The target was a Dabb family protein from Microbacteriaceae.

Target sequence: MIVHNIAFKLAETDPRVRAEQTAEFARRIRDLGGKVPGLQSISVGTDVGRIADHYDLVLVSHHDSYEDLEAYQAHPLHVEVIEFGKTIVSARACVDYEVA

Starting minibinder sequence: QSLGDMSIEEFAEMNESIIDSLEKDAESGASKEAFRQVWVLLAKIAKEFMEENPDEEIKEEAFKIYLKHVKRLKELFKANGGDPDEDFNFL

The two are predicted to dock like this:
């Protein structure tokens, strides 16, 4: 099993707009759940917003194999979320790890 | 003619033709943005083909064909100095 972890930092400097963008991005990511082959589960956590240097949200997804992760990432619905994410994200941090 | 009237063979041939055209342009220095635009186009075509076809076996096969074409596109992107992890594996 592959666990896919990715945190995002948004470019927006206005806290109100940034919170709105974070919520919309999180909603779009969560909406992939149950719709995409190769995606066992997905969750999104939004940062509590107390430390300015923190990233804004993190997703955690589970896949049976790396092939399934790749199929999920290529899926047309996921591409739509990528296209939205690219308009607002300034940095990413990703860790993929295996669990037995 | 709508994508729903396409056979799966015609779907595959259209995708191959789009990638063949990009590969030819890449020989003379296609931009990294051109690769991203082709990926978005292939994803849109695949989504529309699958949505307009009620047969689950055909949808499943169309998705497999699409994945093979995305793999080819990633290989071409990498061969042309692109980083698939930045553009294809963004999420």
């Amino acid at each position: 099993m592959i666990v896919h972890n990715i945190a995002f930092k948004l470019a927006e400097t206005d806290p109100r707009v940034r919170a709105e963008q974070t919520a919309e991005f999180a909603r779009r990511i969560r909406d992939l759940g149950g719709k995409v082959p190769g995606l066992q589960s997905i969750s999104v956590g939004t940062d509590v917003g107390r430390i300015a240097d923190h990233y804004d949200l993190v997703l955690v997804s589970h896949h049976d194999s790396y092939e399934d992760l790749e199929a999920y990432q290529a899926h047309p619905l996921h591409v739509e979320v990528i296209e939205f994410g690219k308009t607002i994200v300034s940095a990413r941090a990703c860790v993929d790890y295996e669990v037995a | 003619q709508s994508l729903g009237d396409m056979s799966i063979e015609e779907f595959a041939e259209m995708n191959e033709s789009i990638i063949d055209s990009l590969e030819k342009d890449a020989e003379s220095g296609a931009s990294k943005e051109a690769f991203r635009q082709v990926w978005v186009l292939l994803a849109k075509i695949a989504k529309e083909f699958m949505e307009e076809n009620p047969d689950e076996e055909i949808k499943e096969e169309a998705f497999k064909i699409y994945l093979k074409h995305v793999k080819r596109l990633k290989e071409l992107f990498k061969a042309n100095g692109g980083d698939p992890d930045e553009d294809f594996n963004f999420l």

All structures and outcomes described here were predicted computationally, and none was measured in an experiment.

## Variant 1: position 90

Mutating phenylalanine 90 to tryptophan, in the binder's C-terminal loop, gave a variant that ranked higher than the starting design and became the incumbent. Phe90 had rested against target Ile82, Gly85, Lys86, Val89 and Arg92, with a backbone hydrogen bond to Arg92. Trp90 kept these contacts and also reached target Phe8. The larger ring probably filled this site more completely, outweighing the loss of a backbone hydrogen bond between binder Asn89 and target Arg92.

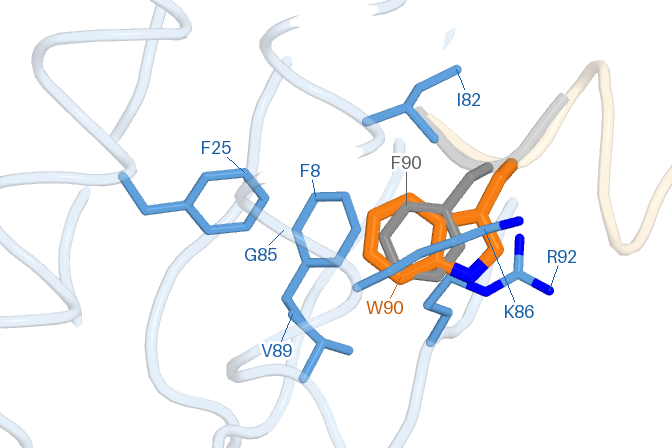
Phenylalanine 90 (gray) to tryptophan (orange), with target residues including Phe8, Ile82, Val89 and Arg92 in blue. The close-ups each come from a single predicted structure, whose polar contacts are dashed; the text follows the consensus of the predictions, so the two can differ.

## Variant 2: position 36

Arginine 36 to phenylalanine, in helix 2, was predicted to strengthen binding and was carried forward. Arg36 had formed a salt bridge with target Glu83, whereas Phe36 lay against target Ile82, Glu83 and Lys86. Even charged side chains offer a ring some hydrocarbon surface, so this packing may have replaced the ion pair to advantage. Removing a positive charge that had started near target Lys86 may also have contributed.

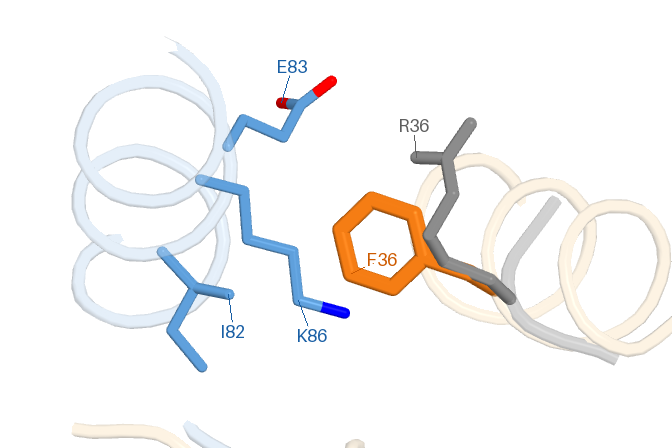
Arginine 36 to phenylalanine, beside target Ile82, Glu83 and Lys86.

## Variant 3: position 89

Changing asparagine 89 to tyrosine in the C-terminal loop produced a variant that underperformed in silico and was discarded. The tyrosine kept the contact with target Gln73 and added target Glu70. However, binder Asp87 lost its salt bridge to target Lys86, and binder Leu91 gained target Ile82 but lost Leu59 and a backbone hydrogen bond to His4. The bulky ring may have unsettled its neighbors.

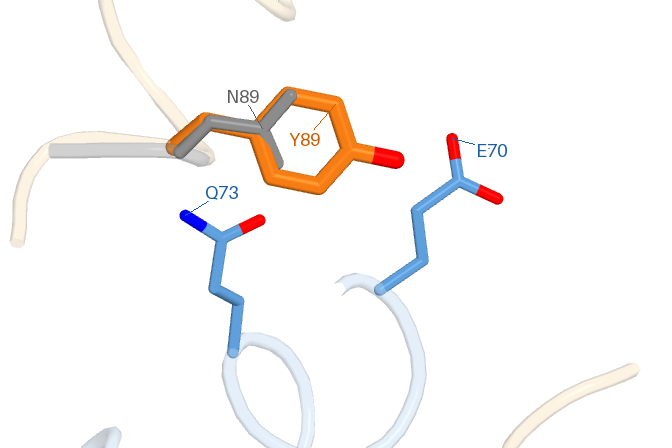
Asparagine 89 to tyrosine, with target Glu70 and Gln73.

## Variant 4: position 91

With leucine 91 mutated to glutamine at the C-terminus, the design ranked far lower, and leucine was retained. Leu91 had occupied a largely hydrophobic pocket formed by target Phe8, Phe25, Leu59, His78 and Val81. Gln91 still made backbone hydrogen bonds, but packed only against target Ile6 and Phe8. The likely cost was that of taking a polar amide out of water and placing it among nonpolar groups.

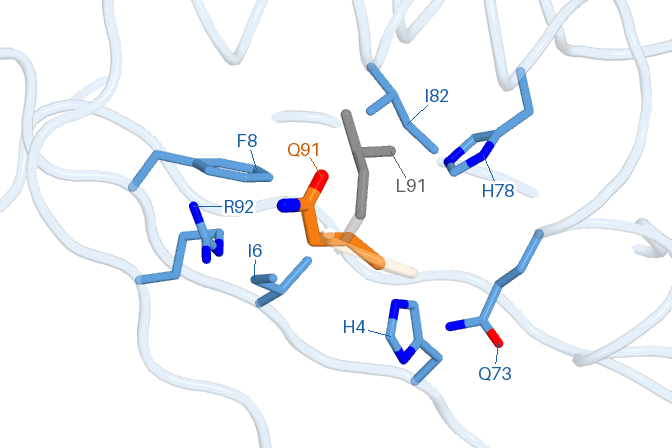
Leucine 91 to glutamine, among target residues including Ile6, Phe8, Gln73 and His78.

## Variant 5: position 88

Phenylalanine 88 to tryptophan, in helix 4, was expected to hurt and was not adopted. Neither ring did more than graze the target. Nearby, binder Trp90 lost its contact with target Phe8 and its backbone hydrogen bond to Arg92, and binder Asp87 lost its salt bridge. The added bulk seemed to displace the C-terminal segment, at a cost that new contacts from binder Asn89 and Leu91 did not repay.

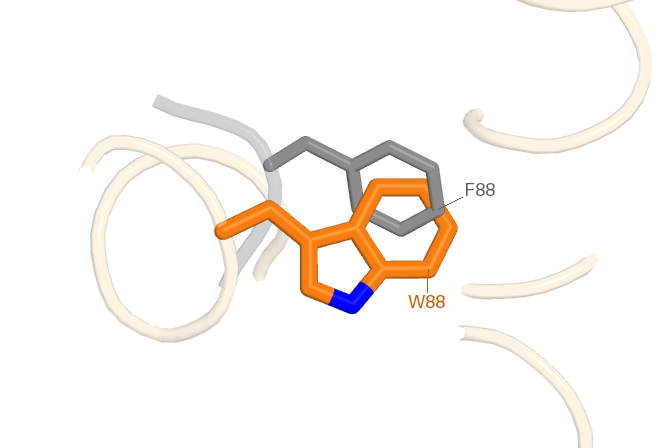
Phenylalanine 88 to tryptophan, with no target residue near enough to be drawn.

## Variant 6: position 39

The mutation of tryptophan 39 to phenylalanine, in helix 2, outperformed the incumbent in silico and was kept. The smaller ring held on to target Ala74 and Val79 but no longer reached Ile82. Meanwhile, binder Asp87 exchanged its salt bridge with target Lys86 for a backbone hydrogen bond. Phenylalanine may have fitted this nonpolar patch more comfortably, although the contacts alone did not explain the gain.

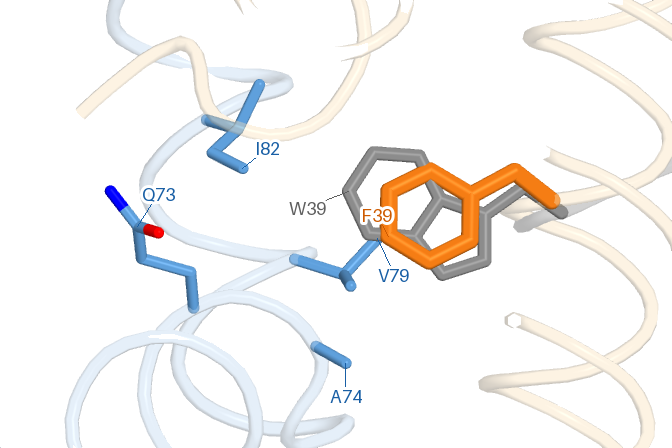
Tryptophan 39 to phenylalanine, with target Gln73, Ala74, Val79 and Ile82.

## Variant 7: position 39

At the same position, phenylalanine 39 to leucine was predicted to weaken binding, so Phe39 stayed. Leu39 touched target Val79 but not Ala74, and binder Lys47 lost its packing against target Pro76. Taken with the tryptophan result, this suggested a preference for a medium-sized ring, able to span target Ala74 and Val79 without excess bulk.

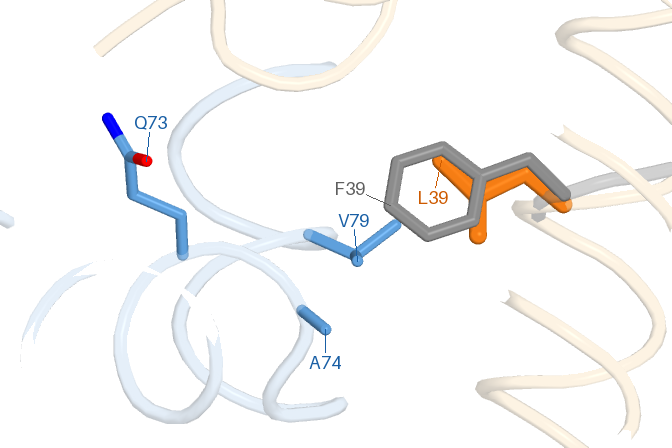
Phenylalanine 39 to leucine, near target Gln73, Ala74 and Val79.

## Variant 8: position 91

Shortening the terminal leucine 91 to alanine left the ranking essentially unchanged, and the incumbent stood. Ala91 packed only against target Phe8, and its backbone hydrogen bond went to target His4 instead of His78. The contacts did not explain why so much packing was dispensable. The result did suggest that glutamine had been penalized for its polarity more than for the contacts it lost.

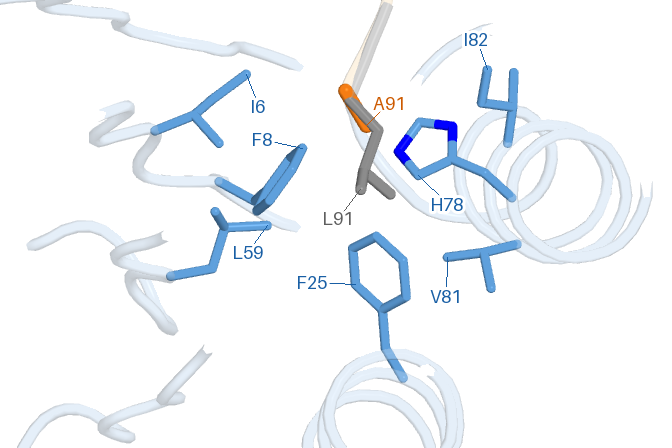
Leucine 91 to alanine, with target residues including Phe8, Phe25, Leu59, His78 and Val81.

## Variant 9: position 86

Glutamate 86 to aspartate, in the binder's helix 4, was expected neither to help nor to hurt and was not kept. The shorter acid preserved both the salt bridge and the backbone hydrogen bond with target Arg92, so either length appeared adequate.

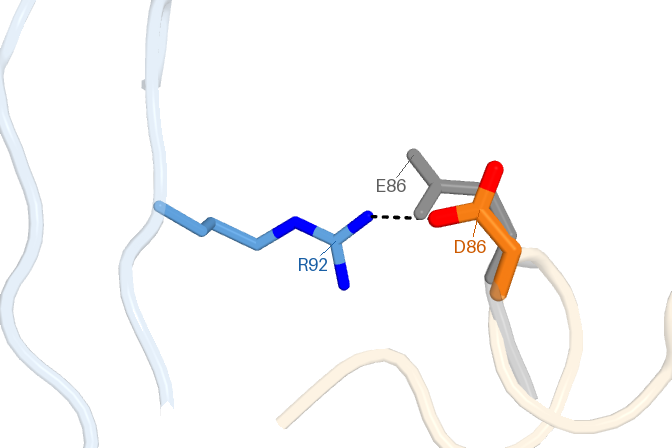
Glutamate 86 to aspartate, beside target Arg92.

## Variant 10: position 3

A variant changing leucine 3 to isoleucine, in the N-terminal loop, ranked about level with the incumbent and did not replace it. Neither isomer made lasting contact with the target.

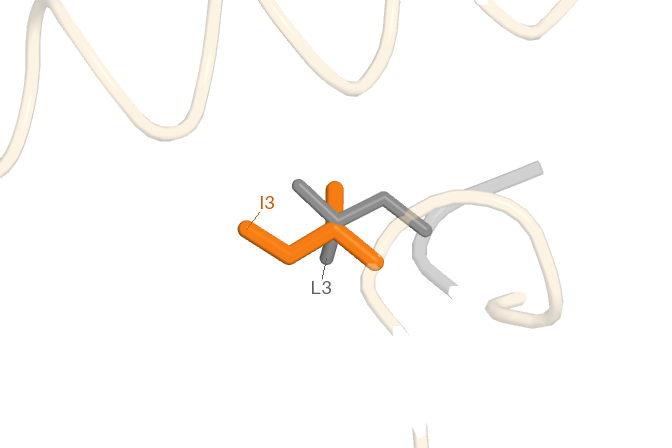
Leucine 3 to isoleucine, with no target residue close enough to show.

## Variant 11: position 34

Predicted binding scarcely changed on mutating alanine 34 to glutamate, and alanine was retained. Although this position belonged to helix 2, neither side chain engaged the target consistently, which presumably left the new charge without a partner there.

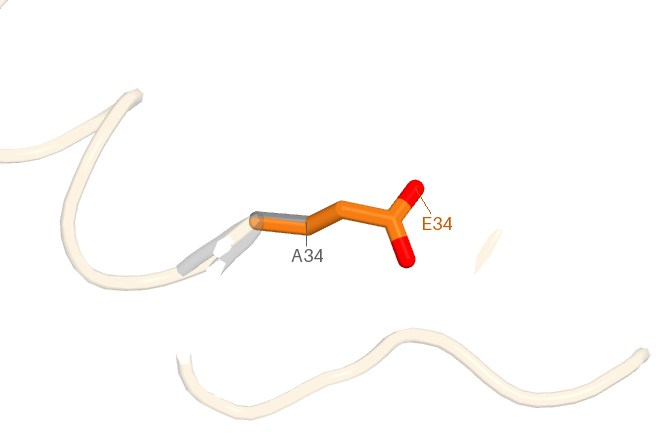
Alanine 34 to glutamate, with no target residue within drawing range.

## Variant 12: position 6

Methionine 6 to leucine, in the N-terminal loop, performed much like the incumbent in silico and was set aside. It exchanged one hydrophobic residue for another, neither in stable contact with the target.

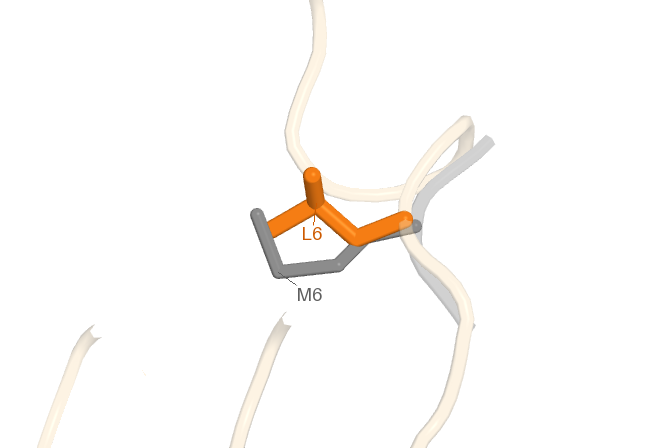
Methionine 6 to leucine, too far from the target for any of its residues to appear.

## Variant 13: position 53

Lengthening asparagine 53 to glutamine, in a binder loop, made little difference to the ranking, so the incumbent remained. Both amides lacked a persistent partner on the target.

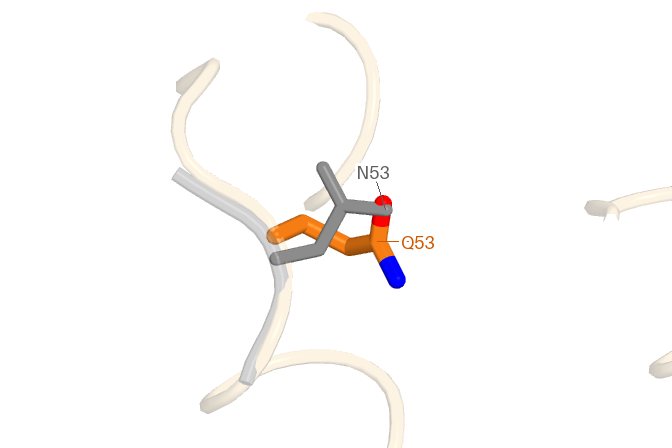
Asparagine 53 to glutamine, with no target residue nearby to draw.

## Variant 14: position 90

Reverting tryptophan 90 to phenylalanine in the C-terminal loop was predicted to weaken binding, and Trp90 was kept. The position lost its contact with target Phe8 while retaining the others. Binder Asp87 regained its salt bridge and binder Leu91 reached target Ile82, apparently without making up the difference. This supported the inference that tryptophan's longer reach mattered.

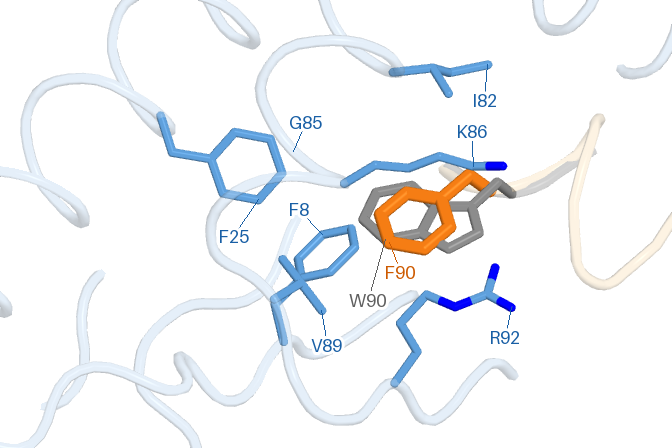
Tryptophan 90 to phenylalanine, among target residues including Phe8, Ile82, Val89 and Arg92.

## Variant 15: position 70

Valine 70 to methionine, in helix 3, ranked lower and was dropped. Both residues only brushed target Ala74, but contacts shifted along the binder's helix 2. Its Phe39 traded target Ala74 for Ile82, its Phe36 lost target Glu83, and its Lys47 lost target Pro76. The longer side chain may have disturbed the seating of that helix, despite a new salt bridge from binder Lys44 to target Glu83.

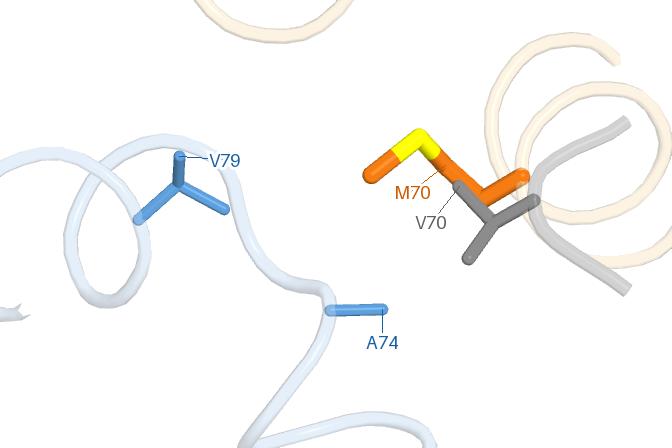
Valine 70 to methionine, with target Ala74 and Val79.

## Variant 16: position 44

No appreciable change in binding was predicted for lysine 44 to arginine, in helix 2, and it was not carried forward. Lys44 had only skimmed target Glu83 and Arg44 found no consistent partner, so little seemed to depend on this exchange of basic residues.

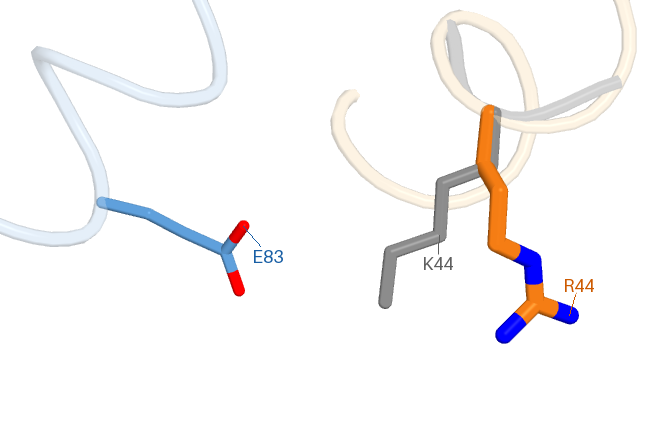
Lysine 44 to arginine, near target Glu83.

## Variant 17: position 36

Enlarging phenylalanine 36 to tryptophan, also in helix 2, roughly matched the incumbent in silico, and Phe36 stayed. Trp36 lay against target Ile82 and Lys86 but lost Glu83. Either ring appeared sufficient to cover this patch.

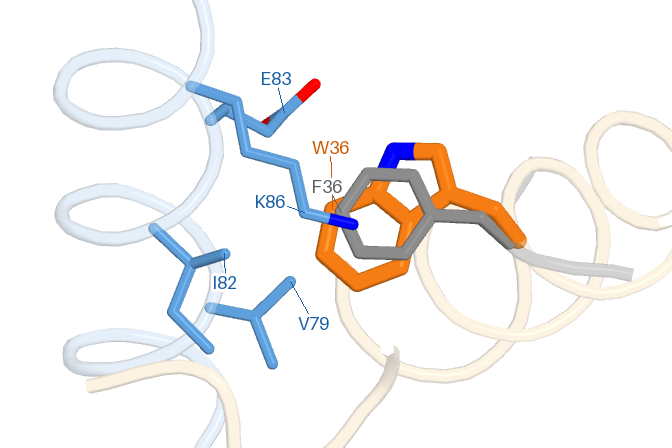
Phenylalanine 36 to tryptophan, with target Val79, Ile82, Glu83 and Lys86.

## Variant 18: position 91

Leucine 91 to phenylalanine, at the C-terminus, ranked about the same and was not adopted. The ring added target Ile6, Ile29, Leu32 and Ile82 but lost Phe25, and the backbone hydrogen bond moved from target His78 to His4. As with alanine, the extent of packing did not track the outcome, suggesting that nonpolar character mattered more here than size.

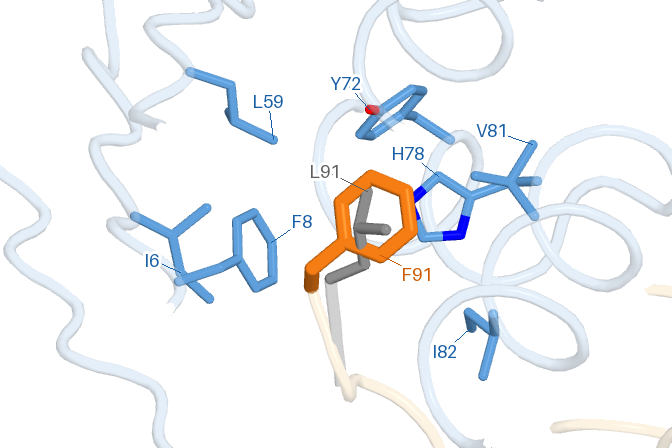
Leucine 91 to phenylalanine, among target residues including Ile6, Phe8, Leu59, His78 and Ile82.

## The final design and the target's preferences

The best design was variant 6, which combined phenylalanine 90 to tryptophan, arginine 36 to phenylalanine and tryptophan 39 to phenylalanine. It ranked far higher than the starting design, and its interface was predicted with confidence.

Final sequence: QSLGDMSIEEFAEMNESIIDSLEKDAESGASKEAFFQVFVLLAKIAKEFMEENPDEEIKEEAFKIYLKHVKRLKELFKANGGDPDEDFNWL

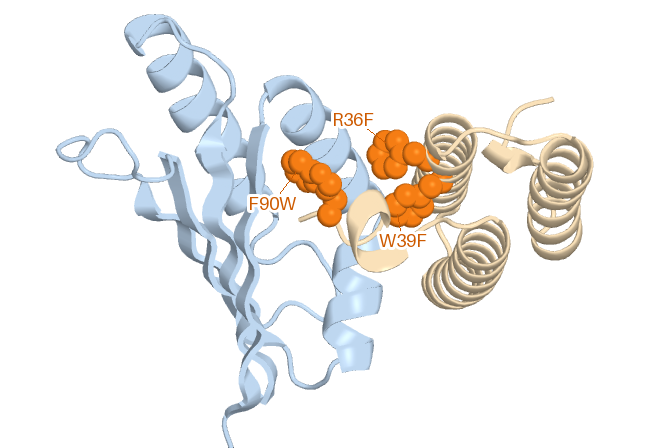
The final complex, with the target in pale blue, the binder in pale orange and the mutated side chains as orange spheres.

The predictions favored a binder that placed its C-terminal loop in the hydrophobic site around target Phe8, with tryptophan at position 90 and a nonpolar residue at 91, where alanine, leucine and phenylalanine fared alike. On helix 2, they favored an aromatic residue at 36, against target Ile82 and Lys86, and phenylalanine at 39, across target Ala74 and Val79. Either acidic residue at binder position 86 paired with target Arg92. Binder Val40, Ala43, Lys47, Phe63, Tyr66, Leu67 and Asp87 also lined the interface, but were never varied.

The predictions disfavored a polar amide at binder position 91 most strongly. They also argued against arginine at 36, leucine or tryptophan at 39, and added bulk at 70, 88 and 89, where the larger residues tried appeared to disturb contacts elsewhere in the interface.